The target is G1/S-specific cyclin-D3 from Daphnia: MSMMSNELLLCADACPEVMPVAVRDPAIMTDRRVLQQLLRLEMFSVPSNDYFAPTSELQPYMRRVVTTWMLEVTEEQSCEEQVFPLAVNLLDRFLALEASVLQRCQLQLLGCVCLLTASKLRQCRPIGVDLLVYYTDYSVTSAQIRVWEMLLLSKLGWDVSSVTAFDFVDHLMERLDLSSSVNSGRNVLQSTGSVRDSATVLRAHALTYVSLCCTETDYMRVRPSLIAAASISAAINRLGLTTSSSTIDPSCEDRLLADLVATDAHQLASLVRSVESLMAAQLTSVQQQQQQDNHLQQQQQQQQQQQQHPHVKNSKMQTATSSWELDVQPETPTDIQDIHF

The starting binder was a 94-residue minibinder: GDDDDDDDDEFNSEDFEDAFDYAKDLLEKLKEAKKLIDERDDDDDDDDDDFDDHRFIDSFLANRFIDFAYLIKDYDLLDMLEKVIEEAAEVIAD

Backbone model:
Amino acid sequence: MSMMSNELLLCADACPEVMPVAVRDPAIMTDRRVLQQLLRLEMFSVPSNDYFAPTSELQPYMRRVVTTWMLEVTEEQSCEEQVFPLAVNLLDRFLALEASVLQRCQLQLLGCVCLLTASKLRQCRPIGVDLLVYYTDYSVTSAQIRVWEMLLLSKLGWDVSSVTAFDFVDHLMERLDLSSSVNSGRNVLQSTGSVRDSATVLRAHALTYVSLCCTETDYMRVRPSLIAAASISAAINRLGLTTSSSTIDPSCEDRLLADLVATDAHQLASLVRSVESLMAAQLTSVQQQQQQDNHLQQQQQQQQQQQQHPHVKNSKMQTATSSWELDVQPETPTDIQDIHF
Amino acid sequence: GDDDDDDDDEFNSEDFEDAFDYAKDLLEKLKEAKKLIDERDDDDDDDDDDFDDHRFIDSFLANRFIDFAYLIKDYDLLDMLEKVIEEAAEVIAD
């Protein structure tokens, strides 16, 4: 807490409970400075180039596969929400420097190392090295992970505290006046009728869009703040939420968000449409995959009538995110090398 | 294949020279931010938008040093970098 807050509260020293409340007022000032600092720092976290140059063996689909695998690992391990975006940023920044010498088979190893590093920085118990080896179906060894962790740190100059879209979401949502959009009692009926629960659902959806953008190569070099703003706007549209200002102008959220992240409102609106289209394509793909899996499962059930119960891969363990069956591929996160097209 | 499964085997001080450079660079930036804050406190604030950045030791620099400290802890480098880390901790505590 700042020294200014303590000096301003000298006359309130007689009330201990007032002291904690008065100290919270500088948190509002800190929030404004935090957002401004994030906006200044984010460009240093954007990968330095597009590493799909003609001389690289890497293609966009390979990145999509490894980042999708990384997402599945973080979901299986119930990692903190900031781990996956940071891990993908580390992967992209490393590849911007080293893609021309990276062999295709080393991409999953890099994914493991990025997950390990990000988990060390953002949660109390990092993802275990043995567990990462297990998730690769033992195609990677613990010794390789240890060596490549040092390689990653060295190539990034030990500067791995990247700013990601996750870092912006709560700051941007605090500036949206969702508490006065009580006309939305209809859209949270199955959860609760409170505004706090609307914000919680919005946040969960926005972070789902952030994760989806991380797996899509087209957004690799987009400013994290723009990704966060577009993800929030897409989530608002999906949930049918409104702010008090949107009753007059339905696009006022986009304009506010564009102002907060210092971008043109038209640019943000274009990005929002792109992110919405990405989600729509993913939902269609998931529906087609589920229809194929259901057909396959019926064939397997006919064959295994004398056997165990099948596992349901799309179990409803994630109530908020499972309402939009994101592209969590039912493939195991153990082997990227099975990618034959 | 070898029996050297321990994580810190064969990493010597040359392998961490860039970590040392990074730590020194962060420490220099922290000291510079502190110096600018001390200078602004002596003078009346100018009318610009950046004075809050200087009064506020950049929490992102402090967090980067904390992240760095967690990473070097795994490599048992605290003895080698102890002085730099202690100086950074003193600046952050102020």

The site was largely helical. The binder's first two helices met the target's Met150 and loop residue Trp158, and its second helix also reached Lys120, Leu121, Arg122 and the stretch from Arg33 to Leu41. All structures and binding changes described here were computed, not measured. Mutations were always in the binder, and each trial was compared with the baseline, the best design up to that point.

## Trial 1

Glycine went in place of Phe11, which touched target Met150, and leucine in place of Ala19, which touched target Trp158. The variant ranked lower, with no reliable binding pose. Lost aromatic packing or crowding at Trp158 could have been responsible.

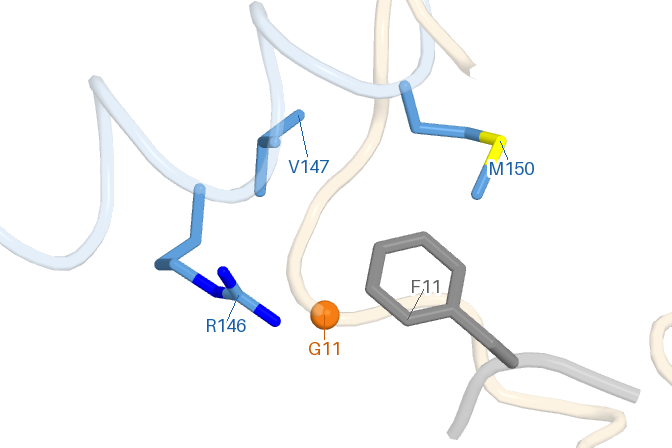
Glycine in place of Phe11 (old side chain gray, new orange), overlaid on the earlier pose beside target Arg146, Val147 and Met150 (blue). These views use one predicted model apiece and draw its polar contacts as dashes; some don't hold up in repeat predictions, and the text doesn't count them.

## Trial 2

Threonine in place of Ile85 and leucine in place of Ala93 changed two third-helix residues without steady target contacts. Predicted affinity rose, and both were kept. Neither new residue made a steady contact, so the interface offered no explanation.

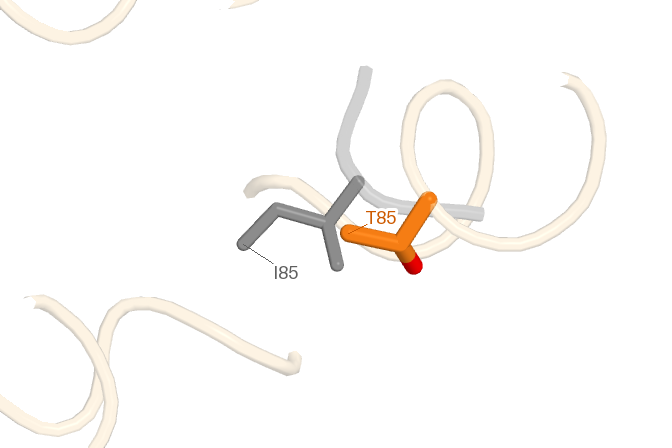
Threonine in place of Ile85, with no target residue close enough to draw.

## Trial 3

Phenylalanine was put in place of Arg64, tryptophan in place of Phe68, and proline in place of Asp94. Arg64 had formed a salt bridge with target Asp159, Phe68 had touched target Trp158, and Asp94 had no steady partner. The variant ranked far lower and could not be placed confidently. Losing the salt bridge was one plausible cause.

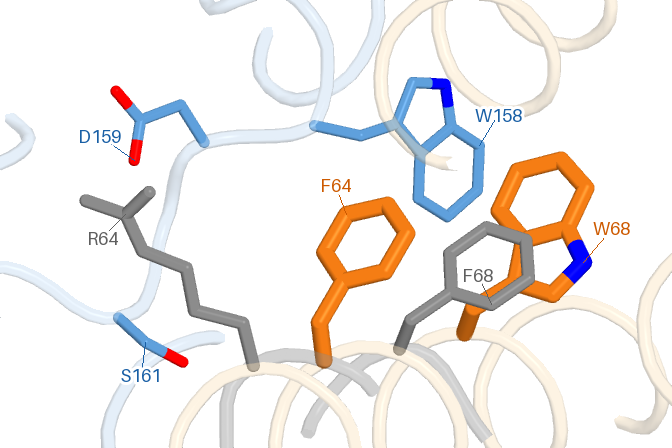
Phenylalanine at 64 and tryptophan at 68, with target Trp158, Asp159 and Ser161.

## Trial 4

Arginine in place of Tyr70 removed a residue hydrogen-bonded to the target's Ala14 backbone. This was computed to be favorable and entered the baseline. Arginine lay against target Ala12 and Pro16 and hydrogen-bonded to the Leu121 backbone. Its long reach apparently let it link two target segments, outweighing the nearby positive charge of target Arg122.

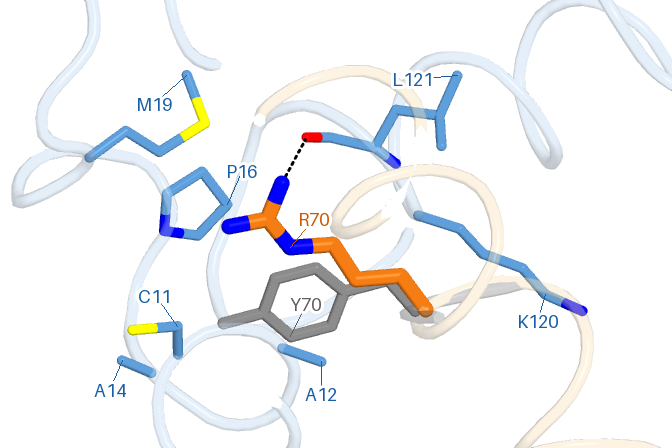
Arginine in place of Tyr70, with target Ala12, Ala14, Pro16 and Leu121.

## Trial 5

This trial had asparagine in place of Arg55, alanine in place of Asp74, and aspartate in place of Glu86. Arg55 had no steady contact, Asp74 paired with target Lys120, and Glu86 touched target Ser5. Predicted affinity fell sharply, and the pose became uncertain. Alanine could not supply the salt bridge to Lys120, which may have mattered.

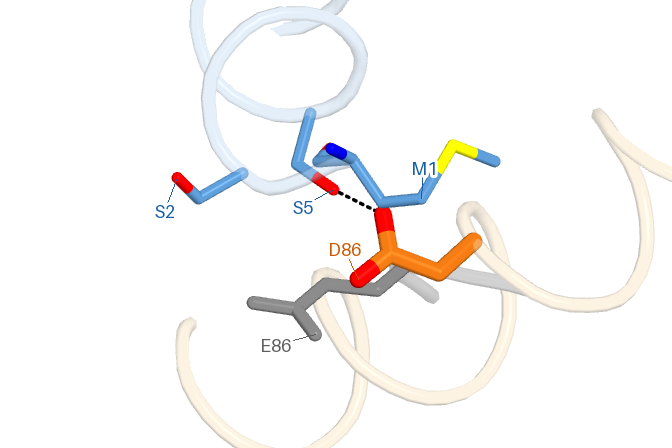
Aspartate in place of Glu86, with target Met1, Ser2 and Ser5.

## Trial 6

Tryptophan went in place of Tyr22, phenylalanine in place of Arg70, and methionine in place of Tyr75. On the target, Tyr22 had touched Trp158 and Asp159, Arg70 had linked Ala12 and Pro16 with Leu121, and Tyr75 had touched Met150 and hydrogen-bonded to Glu149. The set was expected to hurt badly, and no dependable pose emerged. Neither phenylalanine nor methionine could replace those hydrogen bonds, a possible reason.

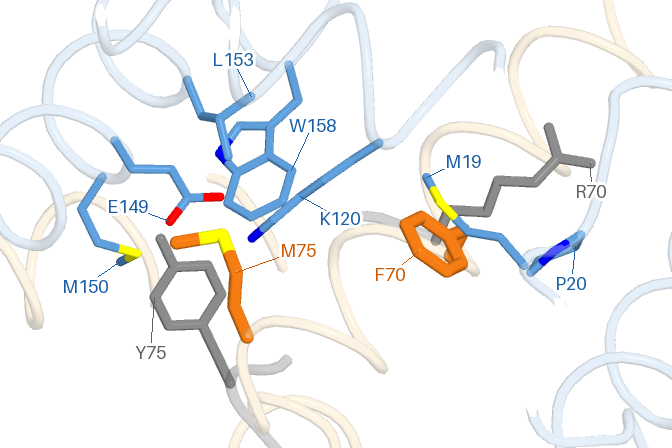
Phenylalanine at 70 and methionine at 75, with target Met19, Lys120, Glu149 and Met150.

## Trial 7

The mutations were asparagine in place of Asp49, tyrosine in place of Asp67, and alanine in place of Glu90. Asp49 grazed target Arg33, and Glu90 touched target Met4. Asp67 touched target Leu121, paired with Arg122 and hydrogen-bonded to Ser161. The result was computed to be highly unfavorable, without a convincing pose. A bulky, neutral ring probably suited Asp67's polar partners poorly.

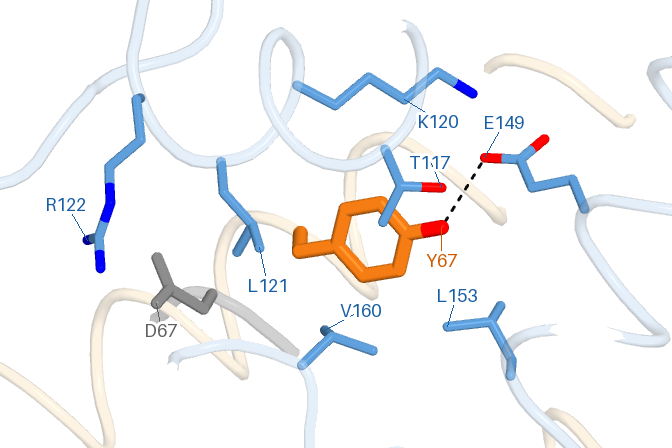
Tyrosine in place of Asp67, with target Lys120, Leu121 and Arg122.

## Trial 8

Methionine was tried in place of Ile66, which rested on target Cys11 and Ala12. The ranking was essentially unchanged, and the baseline stayed. Methionine also reached target Leu8, but a wider contact did not in itself bring a predicted gain.

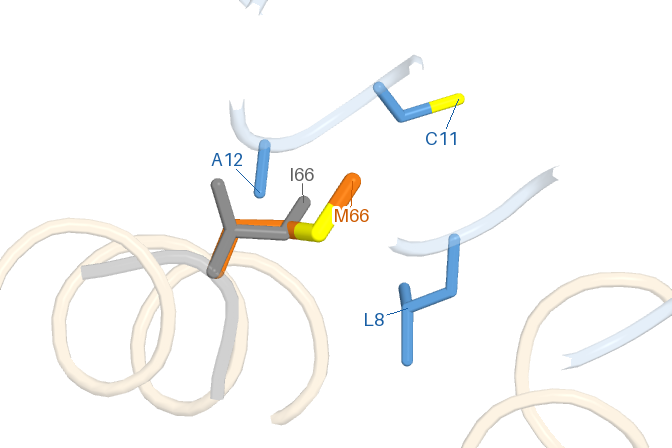
Methionine in place of Ile66, with target Leu8, Cys11 and Ala12.

## Trial 9

Asparagine in place of Phe11 came with leucine in place of Ser59 and glutamate in place of Asp74. Phe11 had touched target Arg146 and Met150, Ser59 had no steady partner, and Asp74 had paired with target Lys120. The variant ranked much lower. Glutamate kept the salt bridge and leucine grazed target Ala22 and Ile28, but asparagine made no steady contact. As in trial 1, losing the ring at 11 may have been costly.

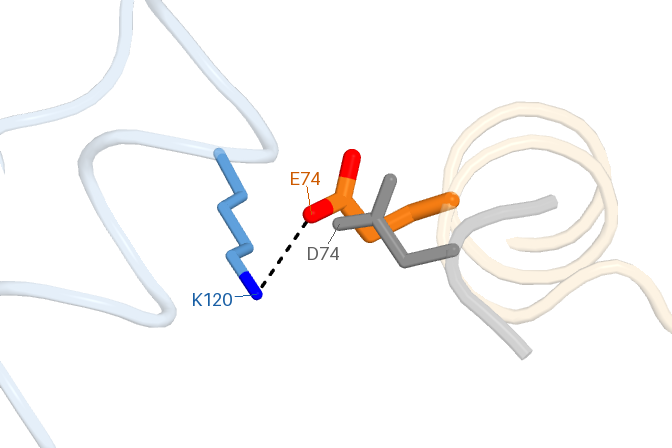
Glutamate in place of Asp74, with target Lys120.

## Trial 10

Isoleucine went in place of Ala19, leucine in place of Phe60, and aspartate in place of Tyr75. Their target partners had been Trp158 for Ala19; Gln37, Leu38 and Leu41 for Phe60; and Glu149 and Met150 for Tyr75. Predicted affinity fell steeply, leaving no trustworthy pose. Crowding at 19, reduced packing at 60, or repulsion between the new aspartate and target Glu149 could each have contributed.

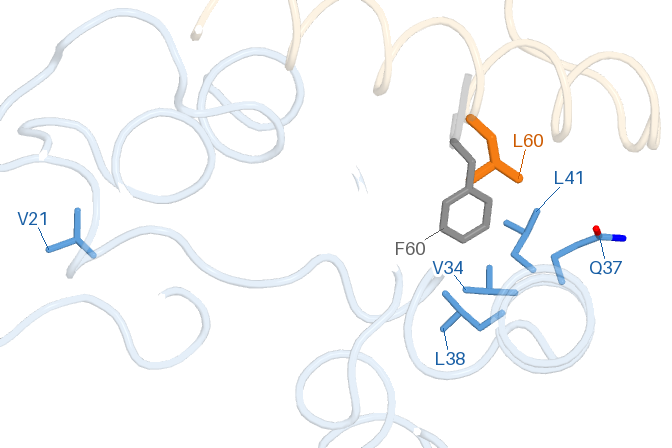
Leucine in place of Phe60, with target Val34, Gln37, Leu38 and Leu41.

## Trial 11

This variant carried methionine in place of Tyr22, lysine in place of Asp53, and valine in place of Ala89. Tyr22 had touched target Trp158 and Asp159, Asp53 nothing steadily, and Ala89 target Met4. It ranked far lower, with its position unresolved. Methionine may have been a poor substitute for a flat ring against Trp158.

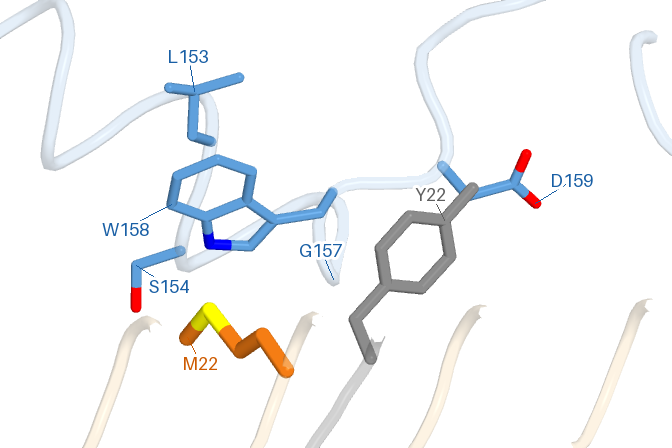
Methionine in place of Tyr22, with target Ser154, Trp158 and Asp159.

## Trial 12

Glutamate was put in place of Phe16, and phenylalanine in place of both Asp52 and Asp67. On the target, Phe16 had covered Met150 and Trp158, Asp52 had grazed Arg33, and Asp67 had engaged Leu121, Arg122 and Ser161. These mutations were expected to hurt greatly and gave no reliable pose. Putting charge on a hydrophobic patch and removing the Arg122 salt bridge were both likely liabilities.

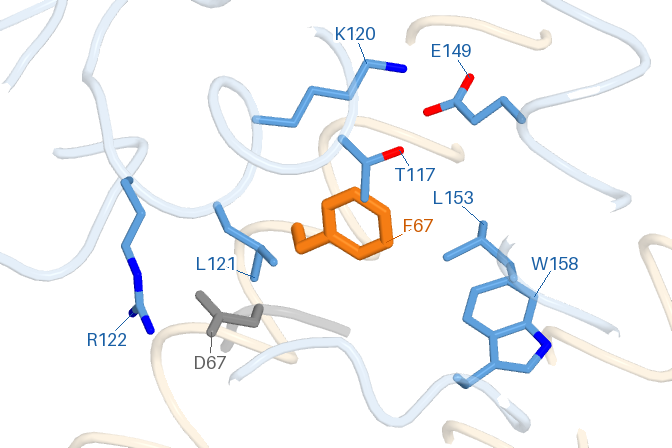
Phenylalanine in place of Asp67, with target Lys120, Leu121 and Arg122.

## Trial 13

Proline went in place of Tyr22, alanine in place of Arg70, and lysine in place of Leu71. Tyr22 had touched target Trp158 and Asp159, Arg70 target Ala12, Pro16 and Leu121, and Leu71 target Lys120 and Leu121. The combination was computed to be very unfavorable, with no settled pose. Proline could have disrupted the first helix, while alanine lacked arginine's reach and lysine brought like charge toward Lys120.

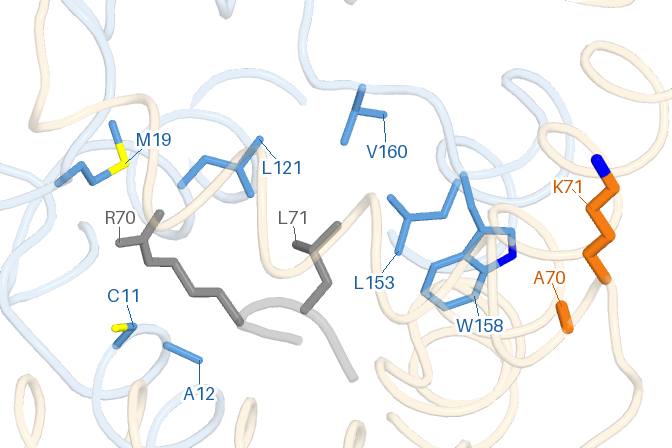
Lysine at 71 and alanine at 70, overlaid on the earlier pose with target Ala12, Leu121 and Leu153.

## Trial 14

Methionine in place of Ile66 was combined with tryptophan in place of Phe68 and glycine in place of Asp94. Ile66 had touched target Cys11 and Ala12, Phe68 target Trp158, and Asp94 nothing steadily. The variant ranked higher and became the baseline. Methionine again added target Leu8, tryptophan stayed against Trp158, and glycine made no steady contact. Since methionine alone had been neutral, the gain probably required at least one of the others. Tryptophan at 68 was evidently tolerable despite trial 3.

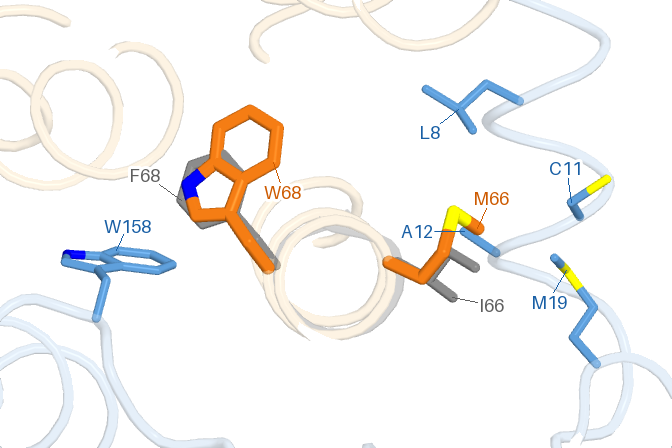
Methionine at 66 and tryptophan at 68, with target Leu8, Cys11, Ala12 and Trp158.

## Trial 15

Phenylalanine went in place of Asp52, tyrosine in place of Phe60, and lysine in place of Arg64. On the target, Asp52 had grazed Arg33, Phe60 had touched Val34, Gln37, Leu38 and Leu41, and Arg64 now rested on Ser161. Predicted affinity rose, and all three were carried forward. Phe52 nestled among target Ile28, Asp31, Arg33 and Val34, Tyr60 retained only Leu41, and Lys64 paired with Asp159. The new packing and salt bridge plausibly helped, which suggested that trial 12 had suffered from its other mutations.

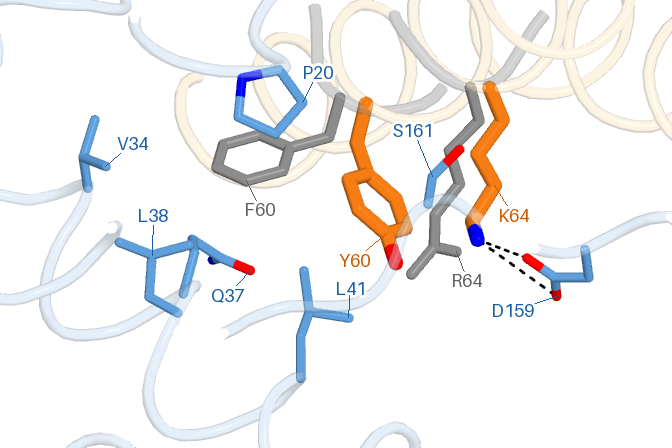
Tyrosine at 60 and lysine at 64, with target Leu41, Asp159 and Ser161.

## Trial 16

The mutations were alanine in place of Asp15, valine in place of Leu77, and aspartate in place of Glu86. Asp15 grazed target Met150, Leu77 had no steady contact, and Glu86 made a backbone hydrogen bond with target Ser5. The ranking hardly moved, so none was kept. Asp86 added hydrogen bonds to target Ser2 and Ser5, while the other two changed little. It therefore seemed an unlikely cause of the fall in trial 5.

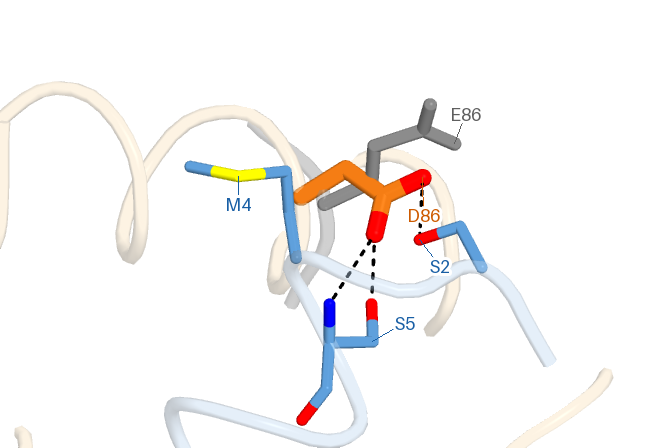
Aspartate in place of Glu86, with target Ser2, Met4 and Ser5.

## Trial 17

Glutamate went in place of Asp53, leucine in place of Ala69, and proline in place of Glu90. Asp53 had hydrogen-bonded to target Gln37, while Ala69 and Glu90 had brushed target Ala12 and Met4, respectively. The set was expected to help and was kept. Glu53 touched target Gln37 and formed a salt bridge with Arg40, Leu69 met Leu8, Leu9 and Ala12, and Pro90 rested on Met4. Longer reach and fuller hydrophobic packing were likely reasons, though no mutation was tested alone.

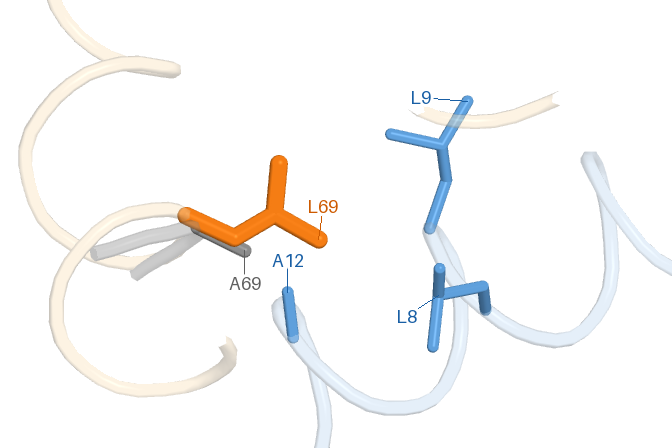
Leucine in place of Ala69, with target Leu8, Leu9 and Ala12.

## The design and its site

Trial 17 gave the best design, which ranked far above the start and had a confidently predicted interface: GDDDDDDDDEFNSEDFEDAFDYAKDLLEKLKEAKKLIDERDDDDDDDDDDFFEHRFIDSYLANKFMDWLRLIKDYDLLDMLEKVTEEAAPVILG

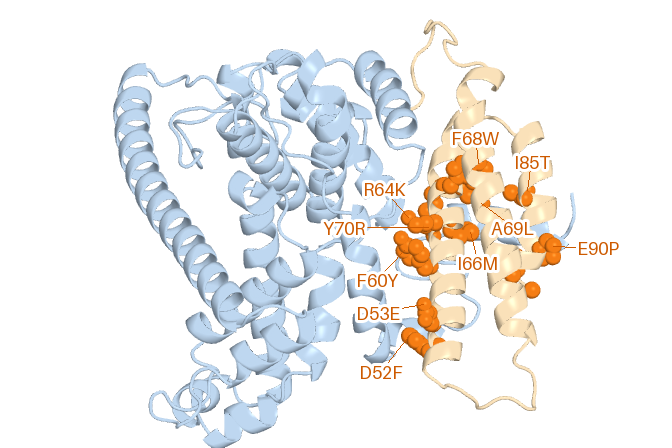
The final complex, with the target pale blue, the binder pale orange and mutated side chains as orange spheres.

The predictions favored a hydrophobic cover over target Met150 and Trp158, supplied by binder Phe11, Phe16, Tyr22, Trp68 and Tyr75, with a small alanine at 19. Binder Met66 and Leu69 added nonpolar packing around target Leu8 and Ala12, Leu71 met target Leu121, and aromatic rings at 52 and 60 met target Val34 and Leu41.

Charged positions favored complementary partners: binder Asp67 with target Arg122, Asp74 with Lys120, Lys64 with Asp159, and Glu53 with Arg40. Binder position 70 suited a long arginine spanning target Ala12 and Leu121.

The predictions argued against removing the rings at 11, 16, 22 or 75, enlarging Ala19, or replacing the charges at 64, 67, 70 or 74 with uncharged side chains. Those warnings all came from combined mutations, so the cost of each alone remained uncertain.